Interviewer: The target is 5-carboxymethyl-2-hydroxymuconate Delta-isomerase from Pseudomonas aeruginosa.

Target sequence: MPHLVIEATANLRLETSPGELLEQANAALFASGQFGEADIKSRFVTLEAYRQGTAAVERAYLHACLSILDGRDAATRQALGESLCEVLAGAVAGGGEEGVQVSGGEEGVQV

Starting nanobody, numbered sequentially: EVQLLESGGGLVQAGDSLRLSCAASGRTSSLKQVGWFRQAPGKEREFVAAINLKGGTTYYADSVKGRFTISRDNAKNTVYLQMNSLKPEDTAIYYCAAALFPSSRFYNLERVYLYWGQGTQVTVSS

Computed backbone of the complex, before any changes:
């Protein structure tokens, strides 16, 4: 029962639509071999209130949290996270920085 | 959607070179990675090469490293496979395939690639 939440600051510029990004993320999760195709559920949330750091500069970020059932080892969780990071990096204009966290049986740890 | 059209296959002699092209049409901006696979008679389809369309990173099967070069022309929405020093064991149907996401870990797995061409025959005689 994998659940993926992608949260992006409203000022983030994406090269792909949110719908396309979710399609790409689900395809990457399916390609990992870890999940049945129909079991992958994902959503995109635009953050209207956000802040990164304490400097007086405009910043944008994107974060994904993948929640999966227990029973997978650390190497598998890391591979899932790396695959999602590749998807997110490919979607951000100018190669912005993103955090991806994967955790069994719970929402992933966010940075 | 996306359509892929391979061209450039044919009959050549061992030691010859051949260049395959994969032209993409339709929603090509959604494509992030292109790969080449091949299937010899009586064998399973196998990975040959892939390229990440944004950064240009390339991947090769061990059996073709040093002989084959994958490249892209993003302005023409075309990916090329330059095949040098061809051997009879390179005889196969070559398929172009495209993925909606880049993968440095799973670049050689067929399930990564959503769109597939019809294939082009390459025959290398001894």
């Amino acid at each position: 029962m994998p659940h993926l939440v992608i949260e992006a600051t409203a000022n983030l510029r994406l090269e792909t639509s949110p719908g396309e990004l979710l399609e790409q993320a689900n395809a990457a999760l399916f390609a990992s071999g870890q999940f049945g195709e129909a079991d992958i559920k994902s959503r995109f949330v635009t953050l209207e209130a956000y802040r990164q750091g304490t400097a007086a500069v405009e910043r944008a970020y994107l974060h994904a949290c993948l929640s999966i059932l227990d029973g997978r080892d650390a190497a598998t969780r890391q591979a899932l996270g790396e695959s999602l990071c590749e998807v997110l990096a490919g979607a951000v204009a100018g190669g912005g920085e993103e955090g991806v966290q994967v955790s069994g049986g719970e929402e992933g740890v966010q940075v | 959607e996306v359509q892929l059209l391979e061209s450039g296959g044919g009959l050549v002699q061992a030691g010859d070179s051949l260049r395959l092209s994969c032209a993409a049409s339709g929603r090509t901006s959604s494509l992030k990675q292109v790969g080449w696979f091949r299937q010899a008679p009586g064998k399973e389809r196998e990975f040959v090469a892939a390229i990440n369309l944004k950064g240009g990173t390339t991947y090769y099967a061990d059996s073709v490293k040093g002989r084959f070069t994958i490249s892209r022309d993003n302005a023409k929405n075309t990916v090329y496979l330059q095949m040098n020093s061809l051997k009879p064991e390179d005889t196969a149907i070559y398929y172009c395939a495209a993925a909606l996401f880049p993968s440095s870990r799973f670049y050689n797995l067929e399930r990564v690639y959503l769109y597939w061409g019809q294939g082009t025959q390459v025959t290398v005689s001894s």

Designer: All structures and binding changes here are computed predictions, unconfirmed by measurement.

Interviewer: Tell me whether L100Y with F101T leaves the nanobody binding better or worse than the starting design, our first reference.

Designer: Worse, by prediction. In the binder's CDR3 loop, L100 touches target E23 and hydrogen-bonds through its backbone to Q24, while F101 covers target A27, A28 and V87. The variant cannot be placed reliably, so its contacts offer no explanation, and neither replacement can be singled out.

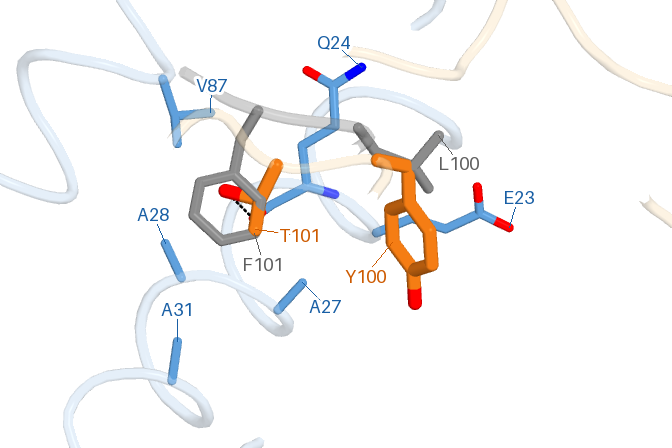
L100Y and F101T near target E23, Q24, A27, A28 and V87, with old side chains gray, new ones orange and target residues blue. Each close-up shows one of several predicted models, with close polar atoms joined by dashes; a bond that most other predictions lack is treated as absent in the text.

Interviewer: Estimate whether R27K, in CDR1, improves, impairs or maintains binding.

Designer: It likely maintains it. Arginine only grazes target E20, whereas lysine forms a salt bridge with it. That pairing brings no evident advantage, so R27 stays.

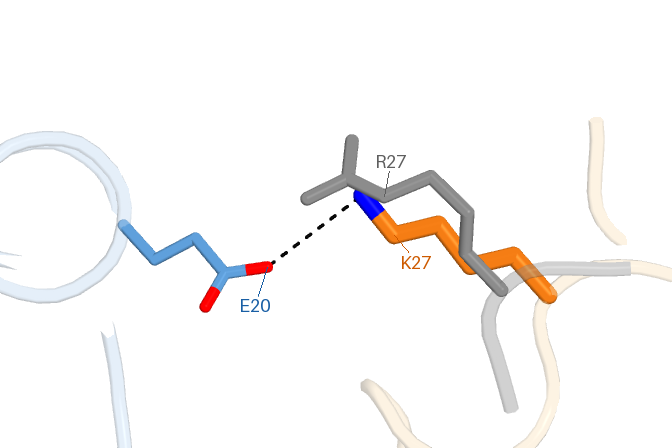
R27K beside target E20.

Interviewer: Does the S104Y variant outperform the reference?

Designer: No, it is predicted to underperform. In CDR3, S104 hydrogen-bonds to target E86 through both backbone and side chain. Tyrosine may be too bulky for that arrangement, though the model gives no dependable structure to check.

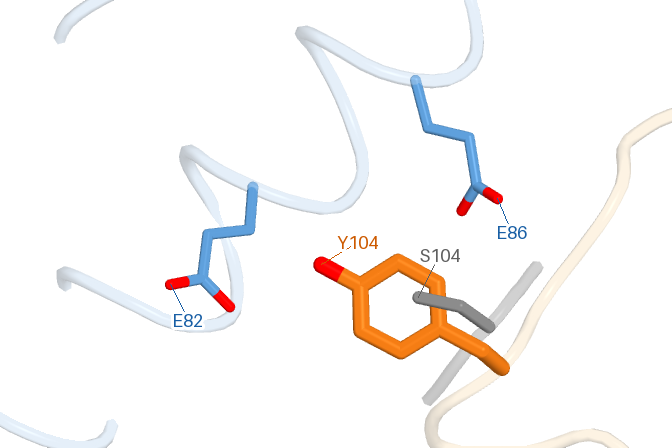
S104Y with target E82 and E86.

Interviewer: Should K32W with F101M go into affinity maturation?

Designer: No, the pair is predicted to undermine binding. K32, in CDR1, brushes target T16, Q24 and G90, and methionine removes the ring that F101 lays against the target. The variant's placement is uncertain, leaving the cause unresolved.

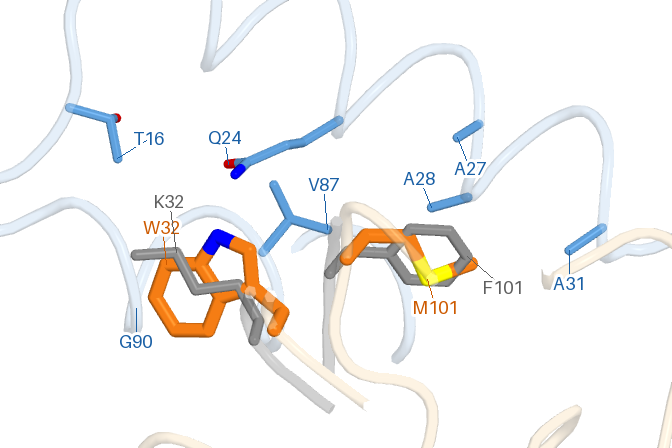
K32W and F101M with target T16, Q24, A27, A28, V87 and G90.

Interviewer: Is binding better or worse with L100I?

Designer: Better, in the prediction. Isoleucine keeps the contact with target E23 and the backbone bond to Q24, and adds packing against Q24 and A27. Branching closer to the backbone seems to suit this helix surface. This becomes the reference.

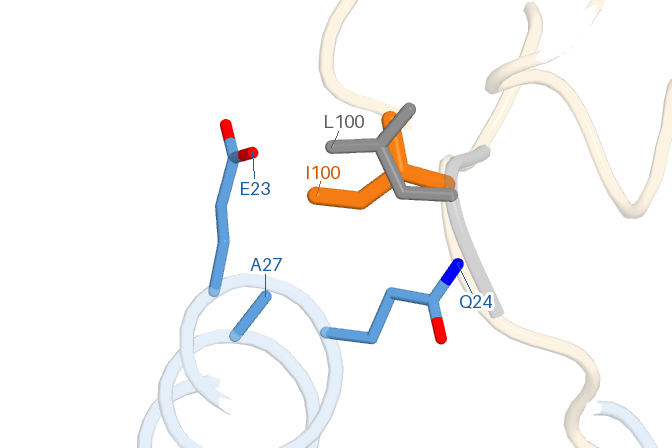
L100I with target E23, Q24 and A27.

Interviewer: What is your estimate for R27M?

Designer: It likely maintains binding. In the new reference, R27 forms a salt bridge with target E20, while methionine makes no lasting contact. That bridge again appears dispensable, and the reference is unchanged.

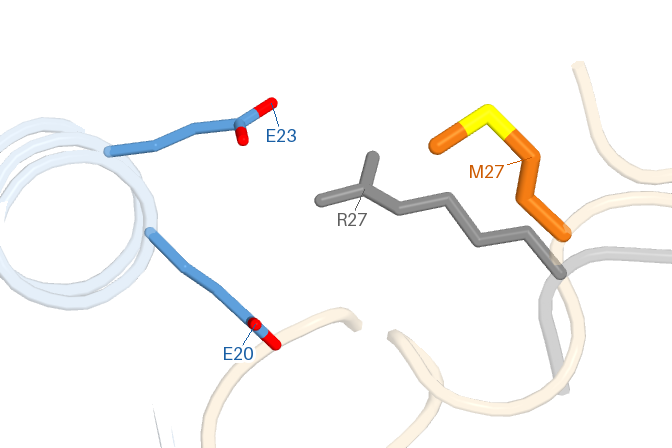
R27M with target E20 and E23.

Interviewer: Does P102R, in CDR3, outperform the reference?

Designer: No, they are predicted to perform alike. Both side chains rest against target E86, and arginine gains no salt bridge despite its opposite charge. Binder F101 also loses a contact with target A31. Proline stays.

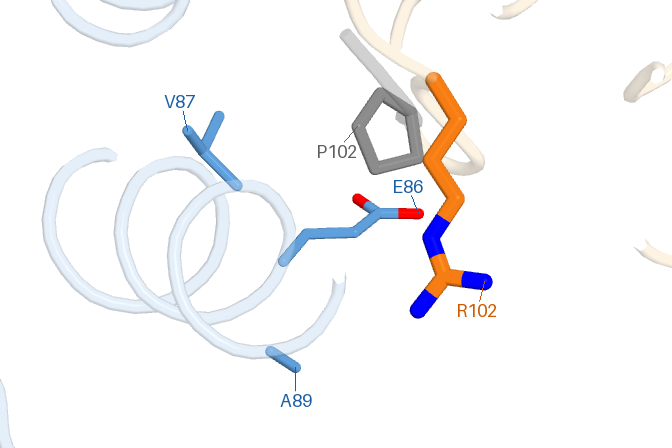
P102R with target E86, V87 and A89.

Interviewer: Should L31I with F106Y go forward?

Designer: Yes, the pair is predicted to boost binding and becomes the reference. Binder position 31, in CDR1, has no stable target contact either way. In CDR3, F106 meets target S32, and tyrosine reaches A31 as well. That wider coverage could explain the gain, but the trial does not separate the two replacements.

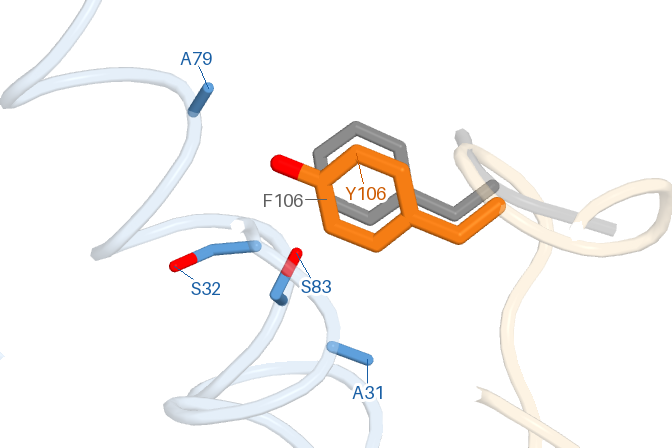
F106Y with target A31, S32, A79 and S83.

Interviewer: Tell me whether K32R with S104L binds better or worse.

Designer: Worse, as modelled, so neither is kept. Arginine skims target T16 and Q24 just as lysine does. Leucine leans against target E86 without either of serine's hydrogen bonds, and binder F101 loses target A31. I suspect the missing bonds, though the replacements come together.

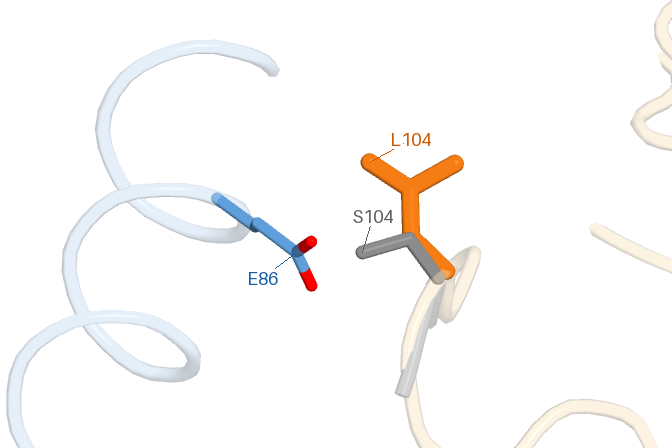
S104L beside target E86.

Interviewer: Would R105M, in CDR3, improve, impair or maintain binding?

Designer: Likely maintain it. Methionine keeps arginine's contact with target A79 and trades the E82 salt bridge for packing. Elsewhere, binder R111 gains target F30 and F101 loses target A31. A long side chain may suffice here without the charge, but R105 remains.

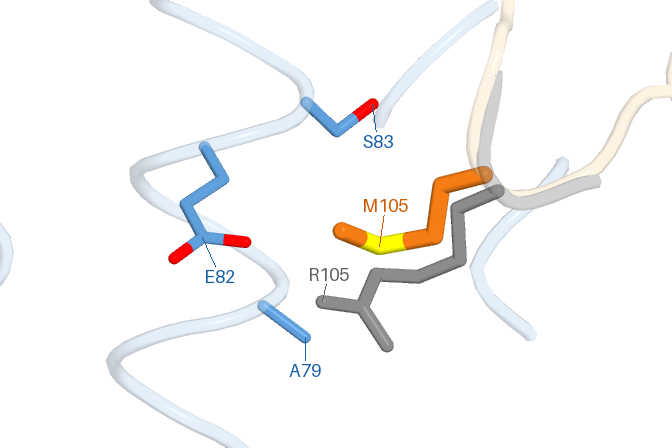
R105M with target A79, E82 and S83.

Interviewer: Does F101W outperform the reference?

Designer: No, predicted binding is about equal. Tryptophan still covers target A27, A28 and V87, exchanging A31 for S83. Binder R111 gains packing and a hydrogen bond to the backbone at target F30. This largely nonpolar patch seems to accept either aromatic, and F101 stays.

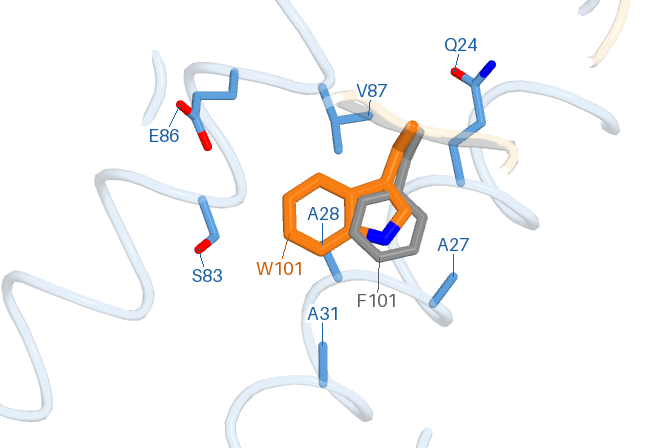
F101W with target A27, A28, A31, S83 and V87.

Interviewer: Should S104N go into affinity maturation?

Designer: No, it is expected to weaken binding. Asparagine keeps the backbone bond to target E86 but loses the side-chain bond, and binder F101 loses target A31. Polarity alone seems insufficient, perhaps because serine's short reach puts its hydroxyl just where the carboxylate can accept a bond.

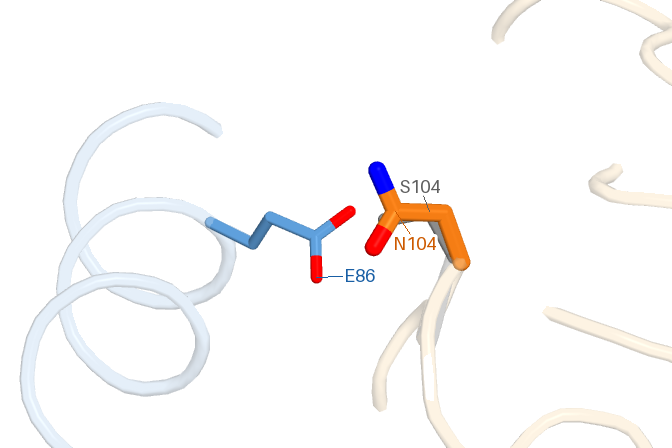
S104N beside target E86.

Interviewer: Is I100L with P102A better or worse than the reference?

Designer: Worse, by prediction, and the pair is dropped. Leucine gives up target A27, and alanine only brushes target E86. Binder R111 gains target F30 while F101 loses target A31. Undoing L100I is a plausible cause, given its earlier benefit, but alanine's share is unknown.

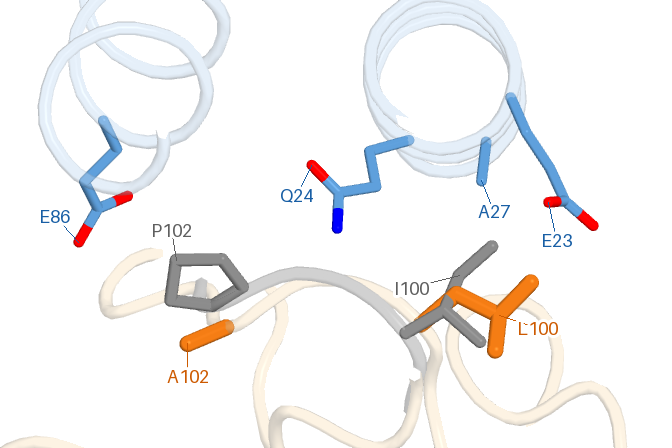
I100L and P102A with target E23, Q24, A27 and E86.

Interviewer: Estimate the effect of S30R, in CDR1.

Designer: It likely improves binding. Serine makes no persistent contact, whereas arginine is long enough to form a salt bridge with target E23. That appears to outweigh binder I100 losing target A27. This is the new reference.

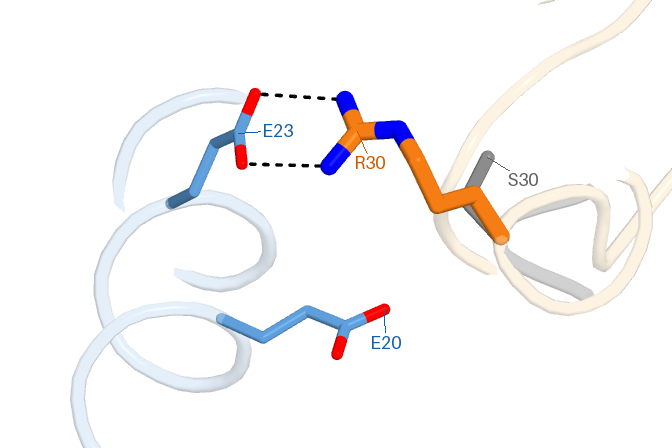
S30R with target E20 and E23.

Interviewer: Does F101G with Y106F outperform it?

Designer: No, it is predicted to underperform badly and is discarded. F101 spans target Q24, A27, A28, A31 and V87, while glycine merely grazes Q24. Phenylalanine at binder position 106 retains target A31 and S32, so uncovering the nonpolar patch is the likelier cause.

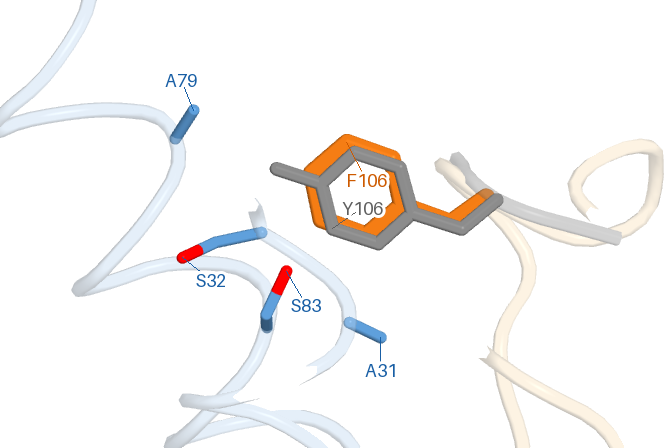
Y106F with target A31, S32, A79 and S83.

Interviewer: Should S104N go forward on this newer reference?

Designer: No, it is again predicted to undermine binding. The backbone bond to target E86 survives, and simple contact replaces the side-chain bond. This time nothing is lost elsewhere, which strengthens the case for serine's hydroxyl.

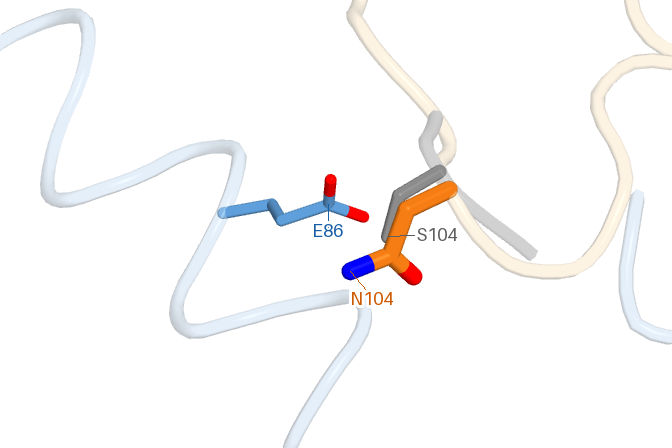
S104N next to target E86.

Interviewer: Tell me whether K32M with Y106T binds better or worse.

Designer: Far worse, in the prediction, so the reference stands. Methionine keeps only a glancing contact with target Q24. Threonine loses tyrosine's hold on target A31 and S32, although binder I100 regains target A27. Threonine is probably too short, but K32M may contribute.

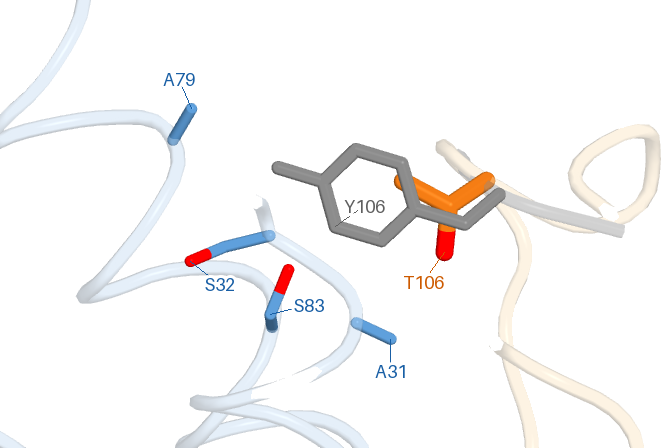
Y106T with target A31, S32, A79 and S83.

Interviewer: Does S104D with Y106W improve, impair or maintain binding?

Designer: It likely impairs it severely, and neither is kept. Aspartate replaces serine's hydrogen bonds with a negative charge beside the negative target E86. Tryptophan adds target A79 and S83 to A31 and S32, binder I100 regains target A27, and R111 bonds to the backbone of target S32. Repulsion plausibly overwhelms those gains, though tryptophan's own effect is unknown.

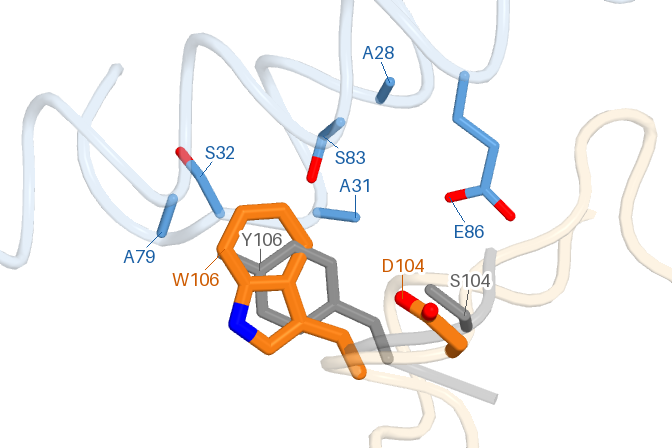
S104D and Y106W with target A31, S32, A79, S83 and E86.

Interviewer: Does P102A with V112A outperform the reference?

Designer: Yes, it is predicted to, and it becomes the reference. The changed CDR3 residues do not explain why: A102 loses proline's contact with target E86, and position 112 skims target A31 either way. Elsewhere, binder I100 gains target A27, Y106 gains S83 and R111 gains G33. The loop may settle more closely, but neither replacement earns the credit alone, and P102A fared differently alongside I100L.

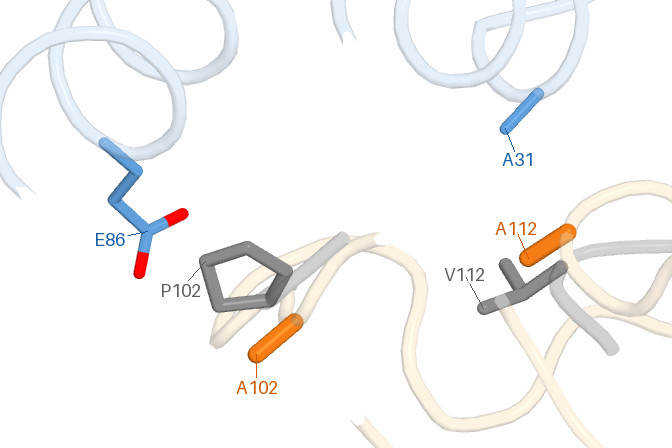
P102A and V112A with target A31 and E86.

Interviewer: Which design is best overall?

Designer: That one, carrying S30R, L31I, L100I, P102A, F106Y and V112A. It is predicted to bind far better than the start, with a confidently modelled interface.

Final sequence: EVQLLESGGGLVQAGDSLRLSCAASGRTSRIKQVGWFRQAPGKEREFVAAINLKGGTTYYADSVKGRFTISRDNAKNTVYLQMNSLKPEDTAIYYCAAAIFASSRYYNLERAYLYWGQGTQVTVSS

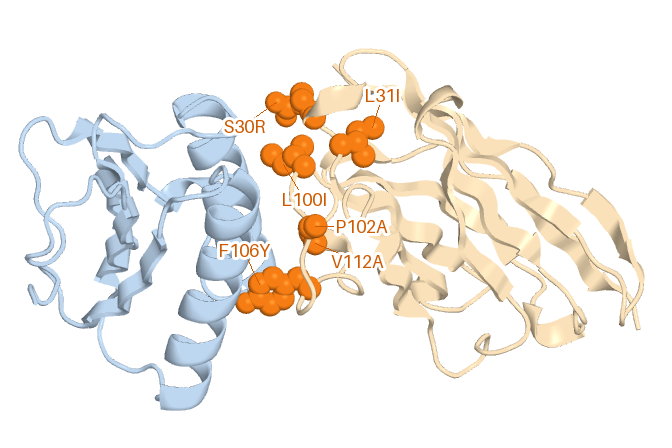
The final complex, with the target pale blue, the binder pale orange and side chains that differ from the start as orange spheres.

Interviewer: What does this target want from a binder?

Designer: The predictions favor a CDR3 that covers a mostly helical surface, with nonpolar packing flanked by polar partners for the target's glutamates. Binder position 101 suits an aromatic, phenylalanine or tryptophan, over target A27, A28 and V87. Position 100 prefers isoleucine to leucine along target E23, Q24 and A27. Position 106 appears to need a ring against target A31 and S32, with tyrosine in the best design, and binder R111 lies nearby against target F30, A31 and G33.

Among the polar contacts, the predictions favor serine at binder position 104, bonded twice to target E86, and arginine at position 30, paired with target E23. Other salt bridges seem optional, since binder positions 27 and 105 each tolerate methionine.

They disfavor larger side chains at binder position 104 and, judging from paired replacements, a negative charge there or the loss of the ring at 101 or 106.